User: The target is the DNA repair protein Rad52 from Roseibium, possibly one domain of it: MTFTSEQTAKLQKKLDPSNVARRKKAGQTLSYVEGWYCEATANEIFGFDGWTTEVVALAENTQPTQNHNGNWVVSFRCTVRITAGGCVRDGVGFGSGASKDIHDAYELAIKEAQTDAEKRALKTFGNRFGLALYDKTHANVGIDEPEQHSASDAPAEPPPPNWAQERDDLTRMVQKCQRLDDLADLWRTERLQRFVKHAPQEFSSPVIQIKERQKSAIQQLENAA

The starting minibinder is: MIITFRVSKRHSTDQIIAAFIRQLLKYYKSQGDPNLPKLIEELEKSLKKFEPKYGDDDVEVIS

Predicted starting complex, target first:
Amino acid sequence: MTFTSEQTAKLQKKLDPSNVARRKKAGQTLSYVEGWYCEATANEIFGFDGWTTEVVALAENTQPTQNHNGNWVVSFRCTVRITAGGCVRDGVGFGSGASKDIHDAYELAIKEAQTDAEKRALKTFGNRFGLALYDKTHANVGIDEPEQHSASDAPAEPPPPNWAQERDDLTRMVQKCQRLDDLADLWRTERLQRFVKHAPQEFSSPVIQIKERQKSAIQQLENAA
Amino acid sequence: MIITFRVSKRHSTDQIIAAFIRQLLKYYKSQGDPNLPKLIEELEKSLKKFEPKYGDDDVEVIS
């Protein structure tokens, strides 16, 4: 037998953005869900006694070696089997560890591989376990709309702009301009023009002052050539 | 050389690590590789941290 209608509905819900974590790797920001969230979500959807997780294989990818710092470096792959709703899903995960104590390196690597494998197995059940993050449009990241009756026609008010954040962003962009042409182009953008026209003076004035300072600095460099 | 293990579901993390280190010791000692004595020594030290009441477990080498 398979999942109940209630469980299926929970599996079909969108991934709440508040449960998406981020980290940098190789100059890119990677989005992911954390292991504790995946386990908590599995308990919510399947029930505390409605699913199992098993380590069915653990493999060392490379023979341990010491790096130039004296740390033992180890790498593992783990296969985890999840059983829920009469379905069996396997995931293969990877983990690594480095430590002067080889035991600690193994513990780090094995725990990481187990957690990664579990997340990959759970991901096959739906968006809430992180599957939604592979769709680059993130169409299934969000909060599901509750059913509504049409008794209310009140328009939604947009949130007010975060003028402090816009000030900070535009300041950074202005300070990156190295040529008068670049600065002039930036100032012509719709974003800059909206900000200057609509932001309260306490936010717009500092950006205008920084623009004039940057302009003068660039002119001095060009005059010295 | 890569070593694969089969791990039974009911073991704690410490049991899994201890069983894994025991299997690795058997494997590496059998290789006769002169570059392994330091690795073997470290694995033996690590196993003593987890010299628990847990005997040989259901963990088995799959090669």

Where is the site?

Model: It spans the target's strand from Thr53 to Glu60, the nearby Gln63, Pro64, Gln66, Trp72 and Phe76, and a mostly helical stretch from Asp101 to Gln114. The starting binder has no reliably predicted placement. All structures and outcomes here are computed, not measured.

User: Would valine in place of binder Ile3 change binding?

Model: Yes, predicted binding is far stronger, making this the working design. The binder now docks, with Val3 hydrogen-bonding to target Leu58, backbone to backbone. That bond doesn't explain the preference for valine.

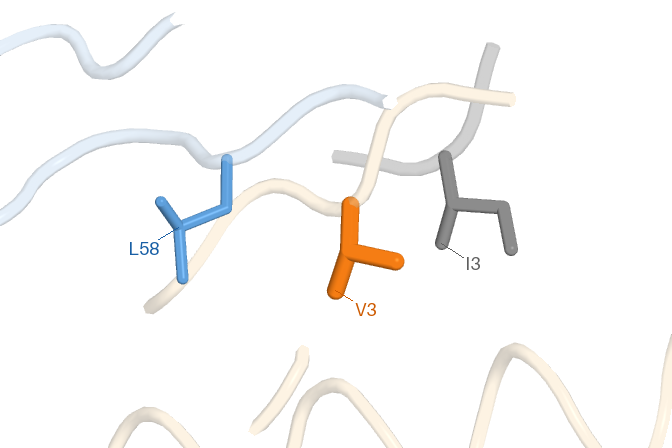
Valine (orange) in place of Ile3 (gray) beside target Leu58 (blue), with the old binder overlaid on the new pose. In every panel, a dashed line is a polar contact in that particular model; the text follows the consensus of the predictions, so the two can differ.

User: True or false: glutamate in place of Phe5, serine in place of Leu39 and isoleucine in place of Leu43 would cost binding.

Model: True, much predicted binding is lost. The pose shifts: position 5 stops packing against the target strand, 39 loses target Pro64, and 43 leaves target Ile102 and Tyr106 for Trp72. No substitution can be blamed individually.

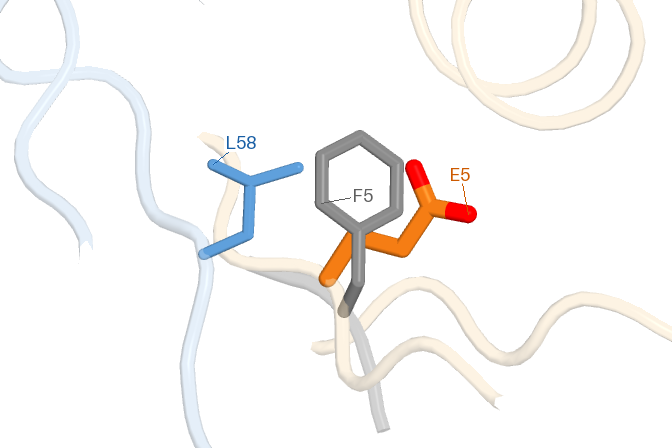
Glutamate in place of Phe5 near target Leu58, with the old binder overlaid on the new pose.

User: How does predicted affinity change with tyrosine in place of Phe20?

Model: It falls sharply. The ring keeps target Leu58 and Phe76 but trades Ala59 and Ile110 for Glu60 and Tyr106, while binder Phe5 loses its backbone bond to target Val56. In this sequence, accommodating the hydroxyl may disturb strand pairing.

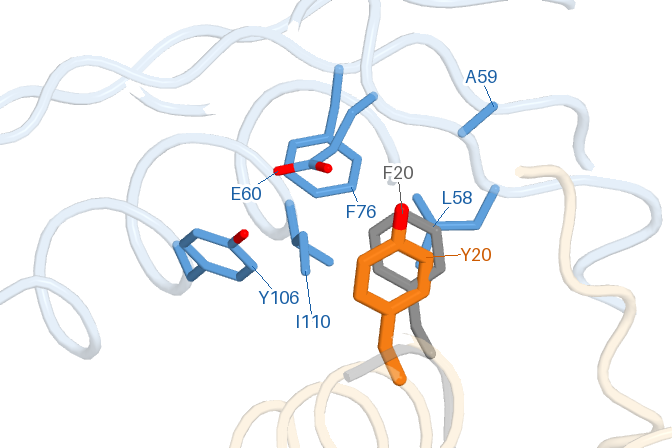
Tyrosine in place of Phe20 among target Leu58, Glu60, Phe76 and Ile110.

User: Lysine in place of Leu24: gain, loss or wash?

Model: A large predicted loss. Leu24 rests against target Glu60 and Tyr106; with lysine, docking becomes uncertain. A charge may be hard to bury here.

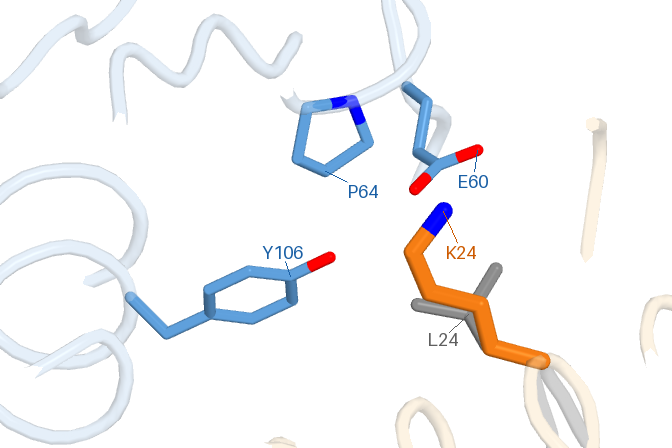
Lysine in place of Leu24, overlaid on the earlier pose, near target Glu60, Pro64 and Tyr106.

User: If glycine in place of Asp14 were the only difference, would binding stay the same?

Model: No, it is predicted to drop steeply. Asp14 forms a salt bridge with target Lys111, despite the like charge of nearby Glu107. Glycine makes no lasting contact and may loosen the binder's first helix.

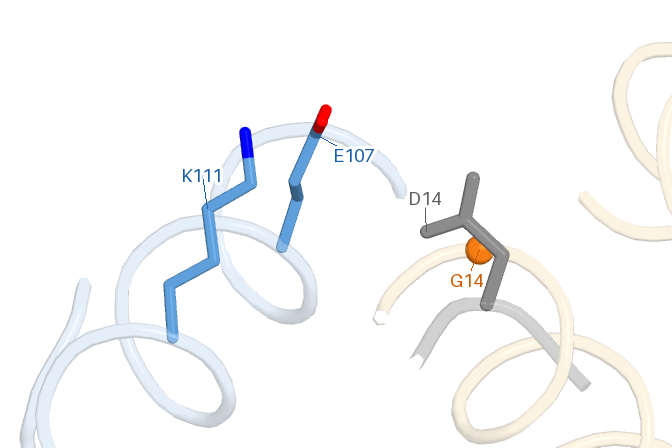
Glycine in place of Asp14 near target Glu107 and Lys111.

User: How does a design compare that has methionine in place of Phe5, tyrosine in place of Phe20 and aspartate in place of Tyr28?

Model: Its modelled binding is far weaker, with no dependable pose. The original rings all touch the target strand, but their separate contributions are unresolved here.

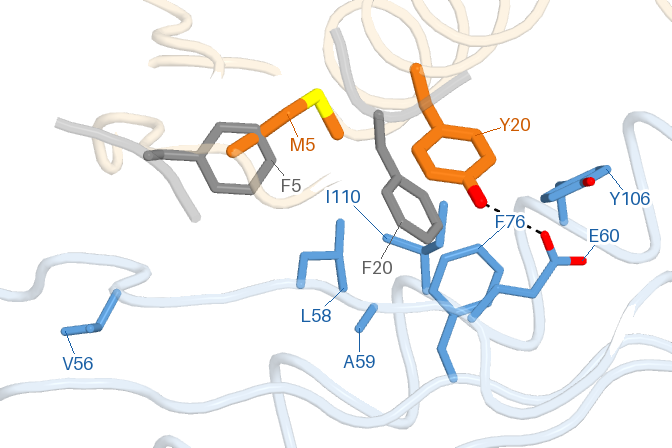
Tyrosine in place of Phe20 and methionine in place of Phe5 near target Val56, Leu58 and Phe76.

User: Would arginine in place of Lys49 change binding?

Model: Yes, predicted binding is stronger, and Arg49 joins the working design. Both residues pair with target Asp101 and lie against His103, while binder Phe5 adds packing with target Val56. Arginine's broad charged group may fit better, though its unchanged partners don't establish that.

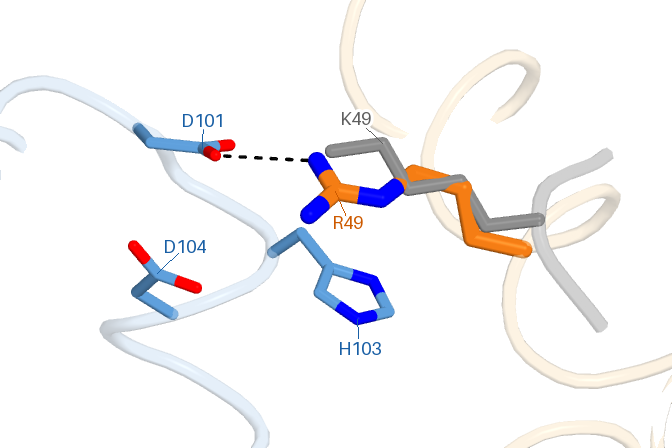
Arginine in place of Lys49 near target Asp101, His103 and Asp104.

User: True or false: methionine in place of Phe5, alone, would cost binding.

Model: True, the predicted loss is large. Phenylalanine covers target Val55 through Leu58 and bonds to Val56's backbone; methionine keeps only Leu58. The ring may help seat this design's strand.

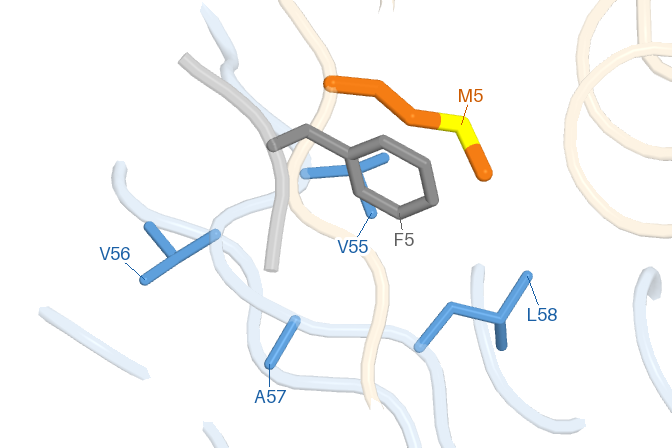
Methionine in place of Phe5 beside target Val55 through Leu58.

User: What happens to predicted affinity with tryptophan in place of Phe5, phenylalanine in place of Leu24 and histidine in place of Leu43?

Model: It falls greatly. The original residues contact the target's strand, Ile102 and Tyr106; the new design finds no convincing placement. Crowding is plausible, but can't be pinned on one ring.

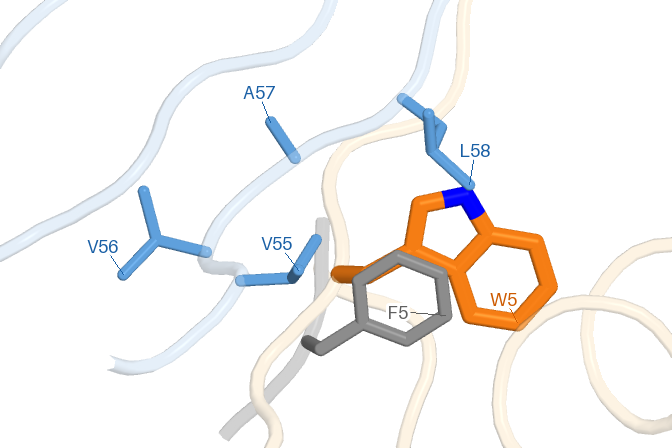
Tryptophan in place of Phe5, overlaid on the earlier pose, beside target Val55 through Leu58.

User: Arginine in place of Lys9: gain, loss or wash?

Model: A large computed loss. Lysine grazes target Glu54, whereas arginine reaches Trp51. Binder Phe5 loses most of its packing, suggesting the new contact displaces the strand.

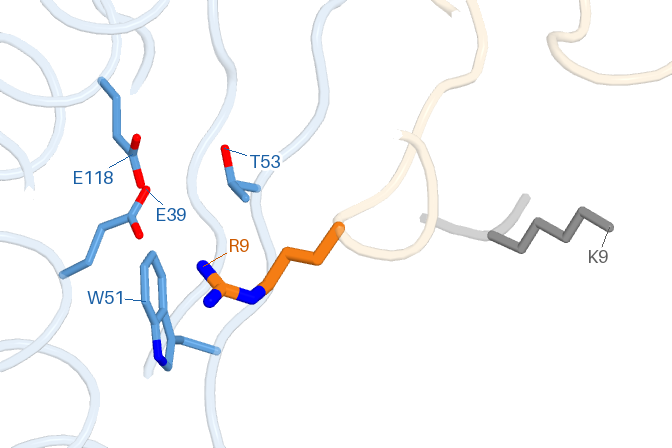
Arginine in place of Lys9 near target Trp51 and Thr53, with the old binder overlaid on the new pose.

User: With only glutamine in place of Glu42, would binding stay the same?

Model: No, predicted binding decreases greatly, and the pose becomes uncertain. Glu42 lies against target Trp72 and Ile102 without a salt bridge, so its contacts don't explain this sensitivity.

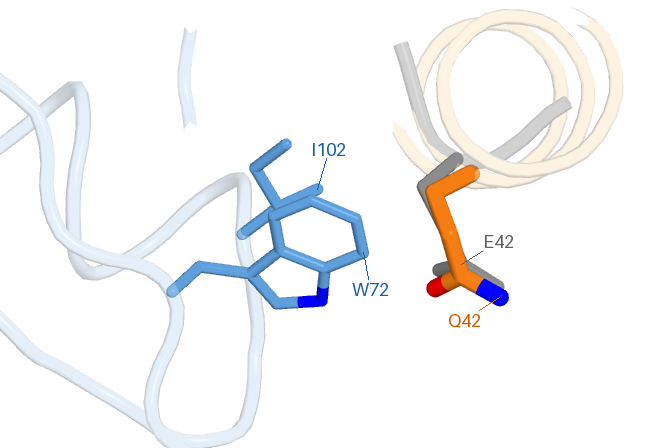
Glutamine in place of Glu42 near target Trp72 and Ile102.

User: How does tyrosine in place of Leu39 compare with the working design?

Model: It is predicted to bind far more weakly. Tyrosine keeps target Pro64, adds Ile102 and hydrogen-bonds to Glu60 and Tyr106, but abandons Trp72. Binder Tyr28 and Phe50 also lose contacts. The new bonds apparently don't repay the lost packing.

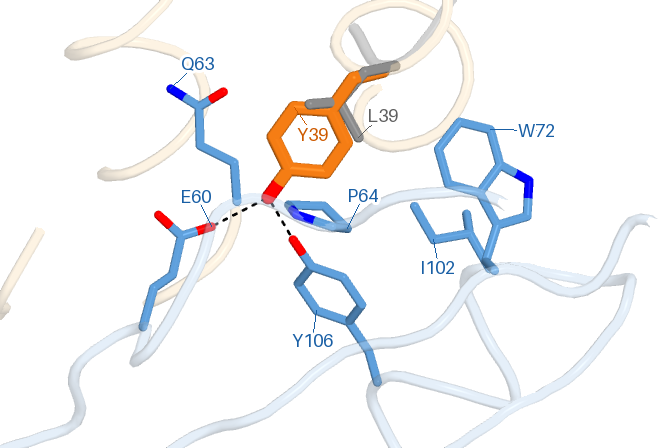
Tyrosine in place of Leu39 among target Glu60, Pro64, Trp72 and Tyr106.

User: Would valine in place of Ile17 change binding?

Model: Yes, modelled binding is much weaker. The side chain leaves target Ile110 for His103 and Glu107, and binder Phe5 loses strand contacts. Isoleucine's extra reach may keep the binder aligned.

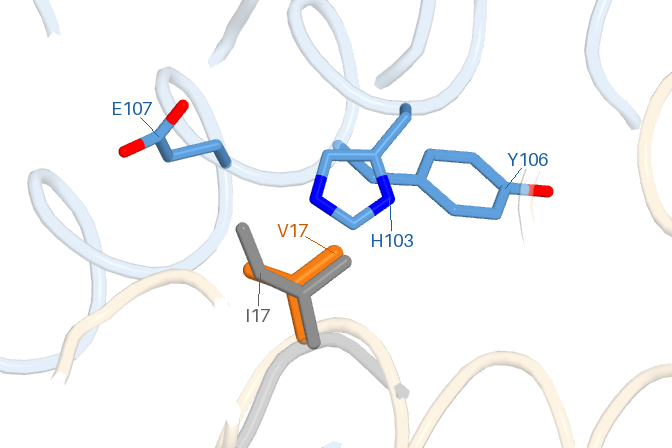
Valine in place of Ile17 near target His103, Tyr106 and Glu107, with the old binder overlaid on the new pose.

User: True or false: asparagine in place of Tyr28 would cost binding.

Model: True, predicted binding drops heavily, leaving no trustworthy pose. Tyrosine hydrogen-bonds to target Glu60 and touches Gln63; asparagine is probably too short to do so.

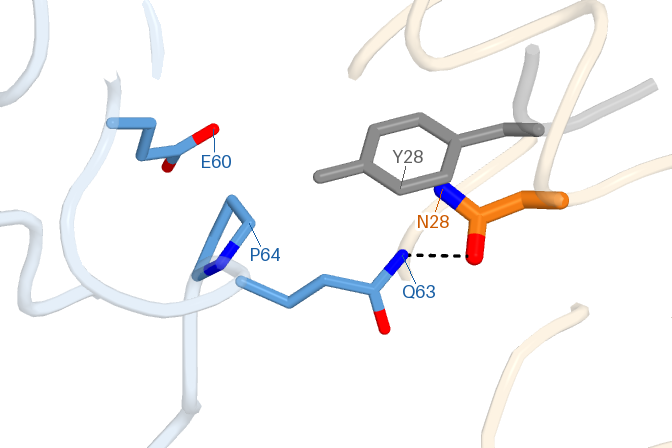
Asparagine in place of Tyr28 near target Glu60, Gln63 and Pro64.

User: How does predicted affinity change with isoleucine back in place of Val3?

Model: It falls sharply. The backbone bond to target Leu58 survives, while binder Phe20 gains target Glu60 and binder Phe50 loses target Glu107. These small shifts leave the large drop unexplained.

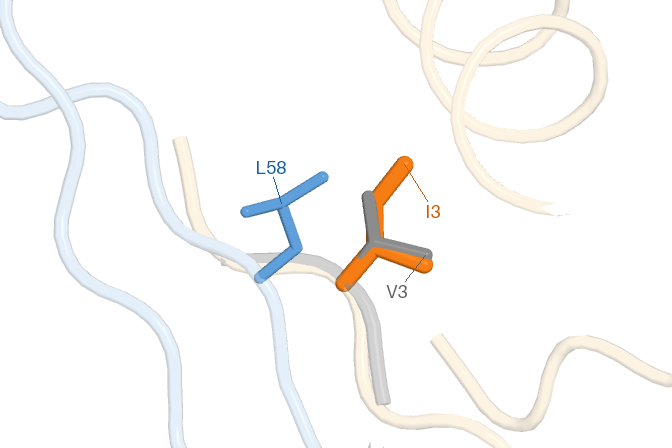
Isoleucine in place of Val3 beside target Leu58.

User: Alanine in place of Val7, tyrosine in place of Phe20 and glutamine in place of Leu24: gain, loss or wash?

Model: A predicted gain, and all three enter the working design. Ala7 keeps target Glu54 but loses Val56. Where their predecessors only packed, Tyr20 hydrogen-bonds to target Glu60's backbone and side chain, and Gln24 to target Glu60 and Tyr106. Since Tyr20 alone fares badly in an earlier working design, it may need a polar neighbour, though no design isolates that.

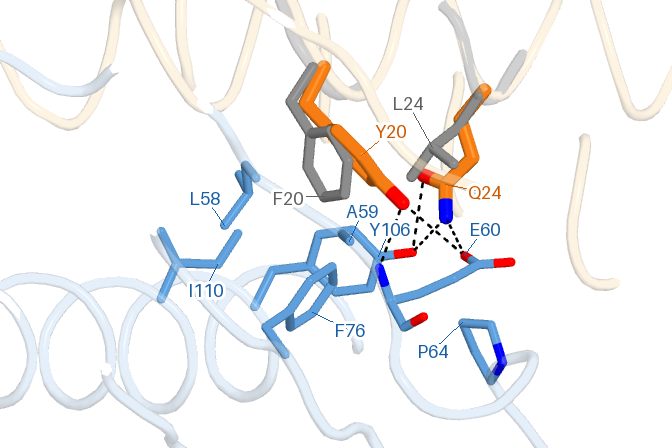
Tyrosine in place of Phe20 and glutamine in place of Leu24 among target Leu58, Glu60, Phe76 and Tyr106.

User: With methionine in place of Phe5, threonine in place of Ser8 and lysine in place of Asp14, would binding stay the same?

Model: Yes, predicted binding is about the same, so the working design stands. Met5 packs less but keeps the backbone bond to target Val56, and Thr8, like serine, only brushes the target. Lys14 turns a like-charge encounter with target Glu107 into a salt bridge, and binder Ala7 and Lys9 find new partners. These gains may offset the missing ring.

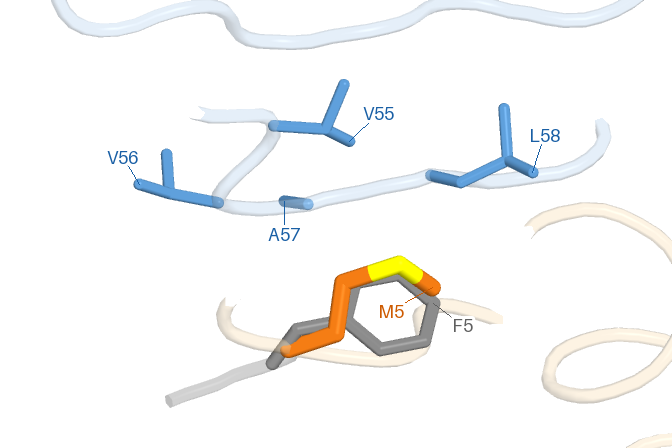
Methionine in place of Phe5 along target Val55 through Leu58.

User: Which design is best overall?

Model: The one carrying Val3, Ala7, Tyr20, Gln24 and Arg49, predicted to bind far better than the start, with a confident interface: MIVTFRASKRHSTDQIIAAYIRQQLKYYKSQGDPNLPKLIEELEKSLKRFEPKYGDDDVEVIS

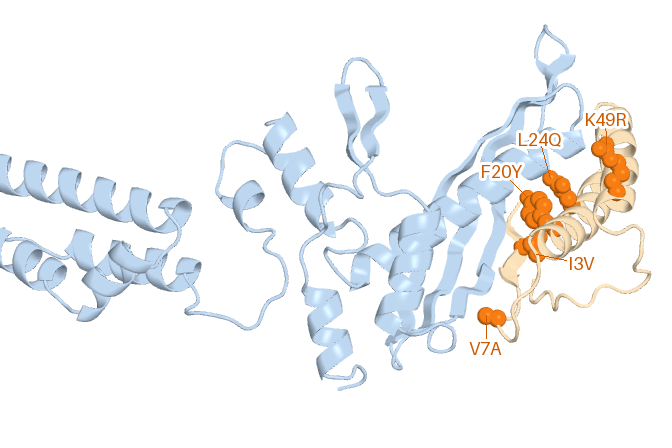
The final complex, with the target pale blue, the binder pale orange and side chains changed from the start as orange spheres.

User: What does this target want from a binder?

Model: The predictions favor a binder strand paired with the backbone of target Val56, Leu58 and Glu60, with valine at 3 and phenylalanine at 5. Methionine at 5 is tolerated only alongside other substitutions.

On the binder's first helix, they favor Ile17 against target Ile110, and Tyr20, Gln24 and Tyr28 hydrogen-bonding to target Glu60. On the second, they favor leucines at 39 and 43 against target Pro64, Trp72, Ile102 and Tyr106, glutamate at 42 beside target Trp72, and arginine at 49 paired with target Asp101. Binder Phe50 covers target His103 and Tyr106, though alternatives are untested.

They disfavor isoleucine at 3, arginine at 9, glycine at 14, shorter side chains at 17 or 28, tyrosine at 20 on its own, lysine at 24, tyrosine at 39 and glutamine at 42.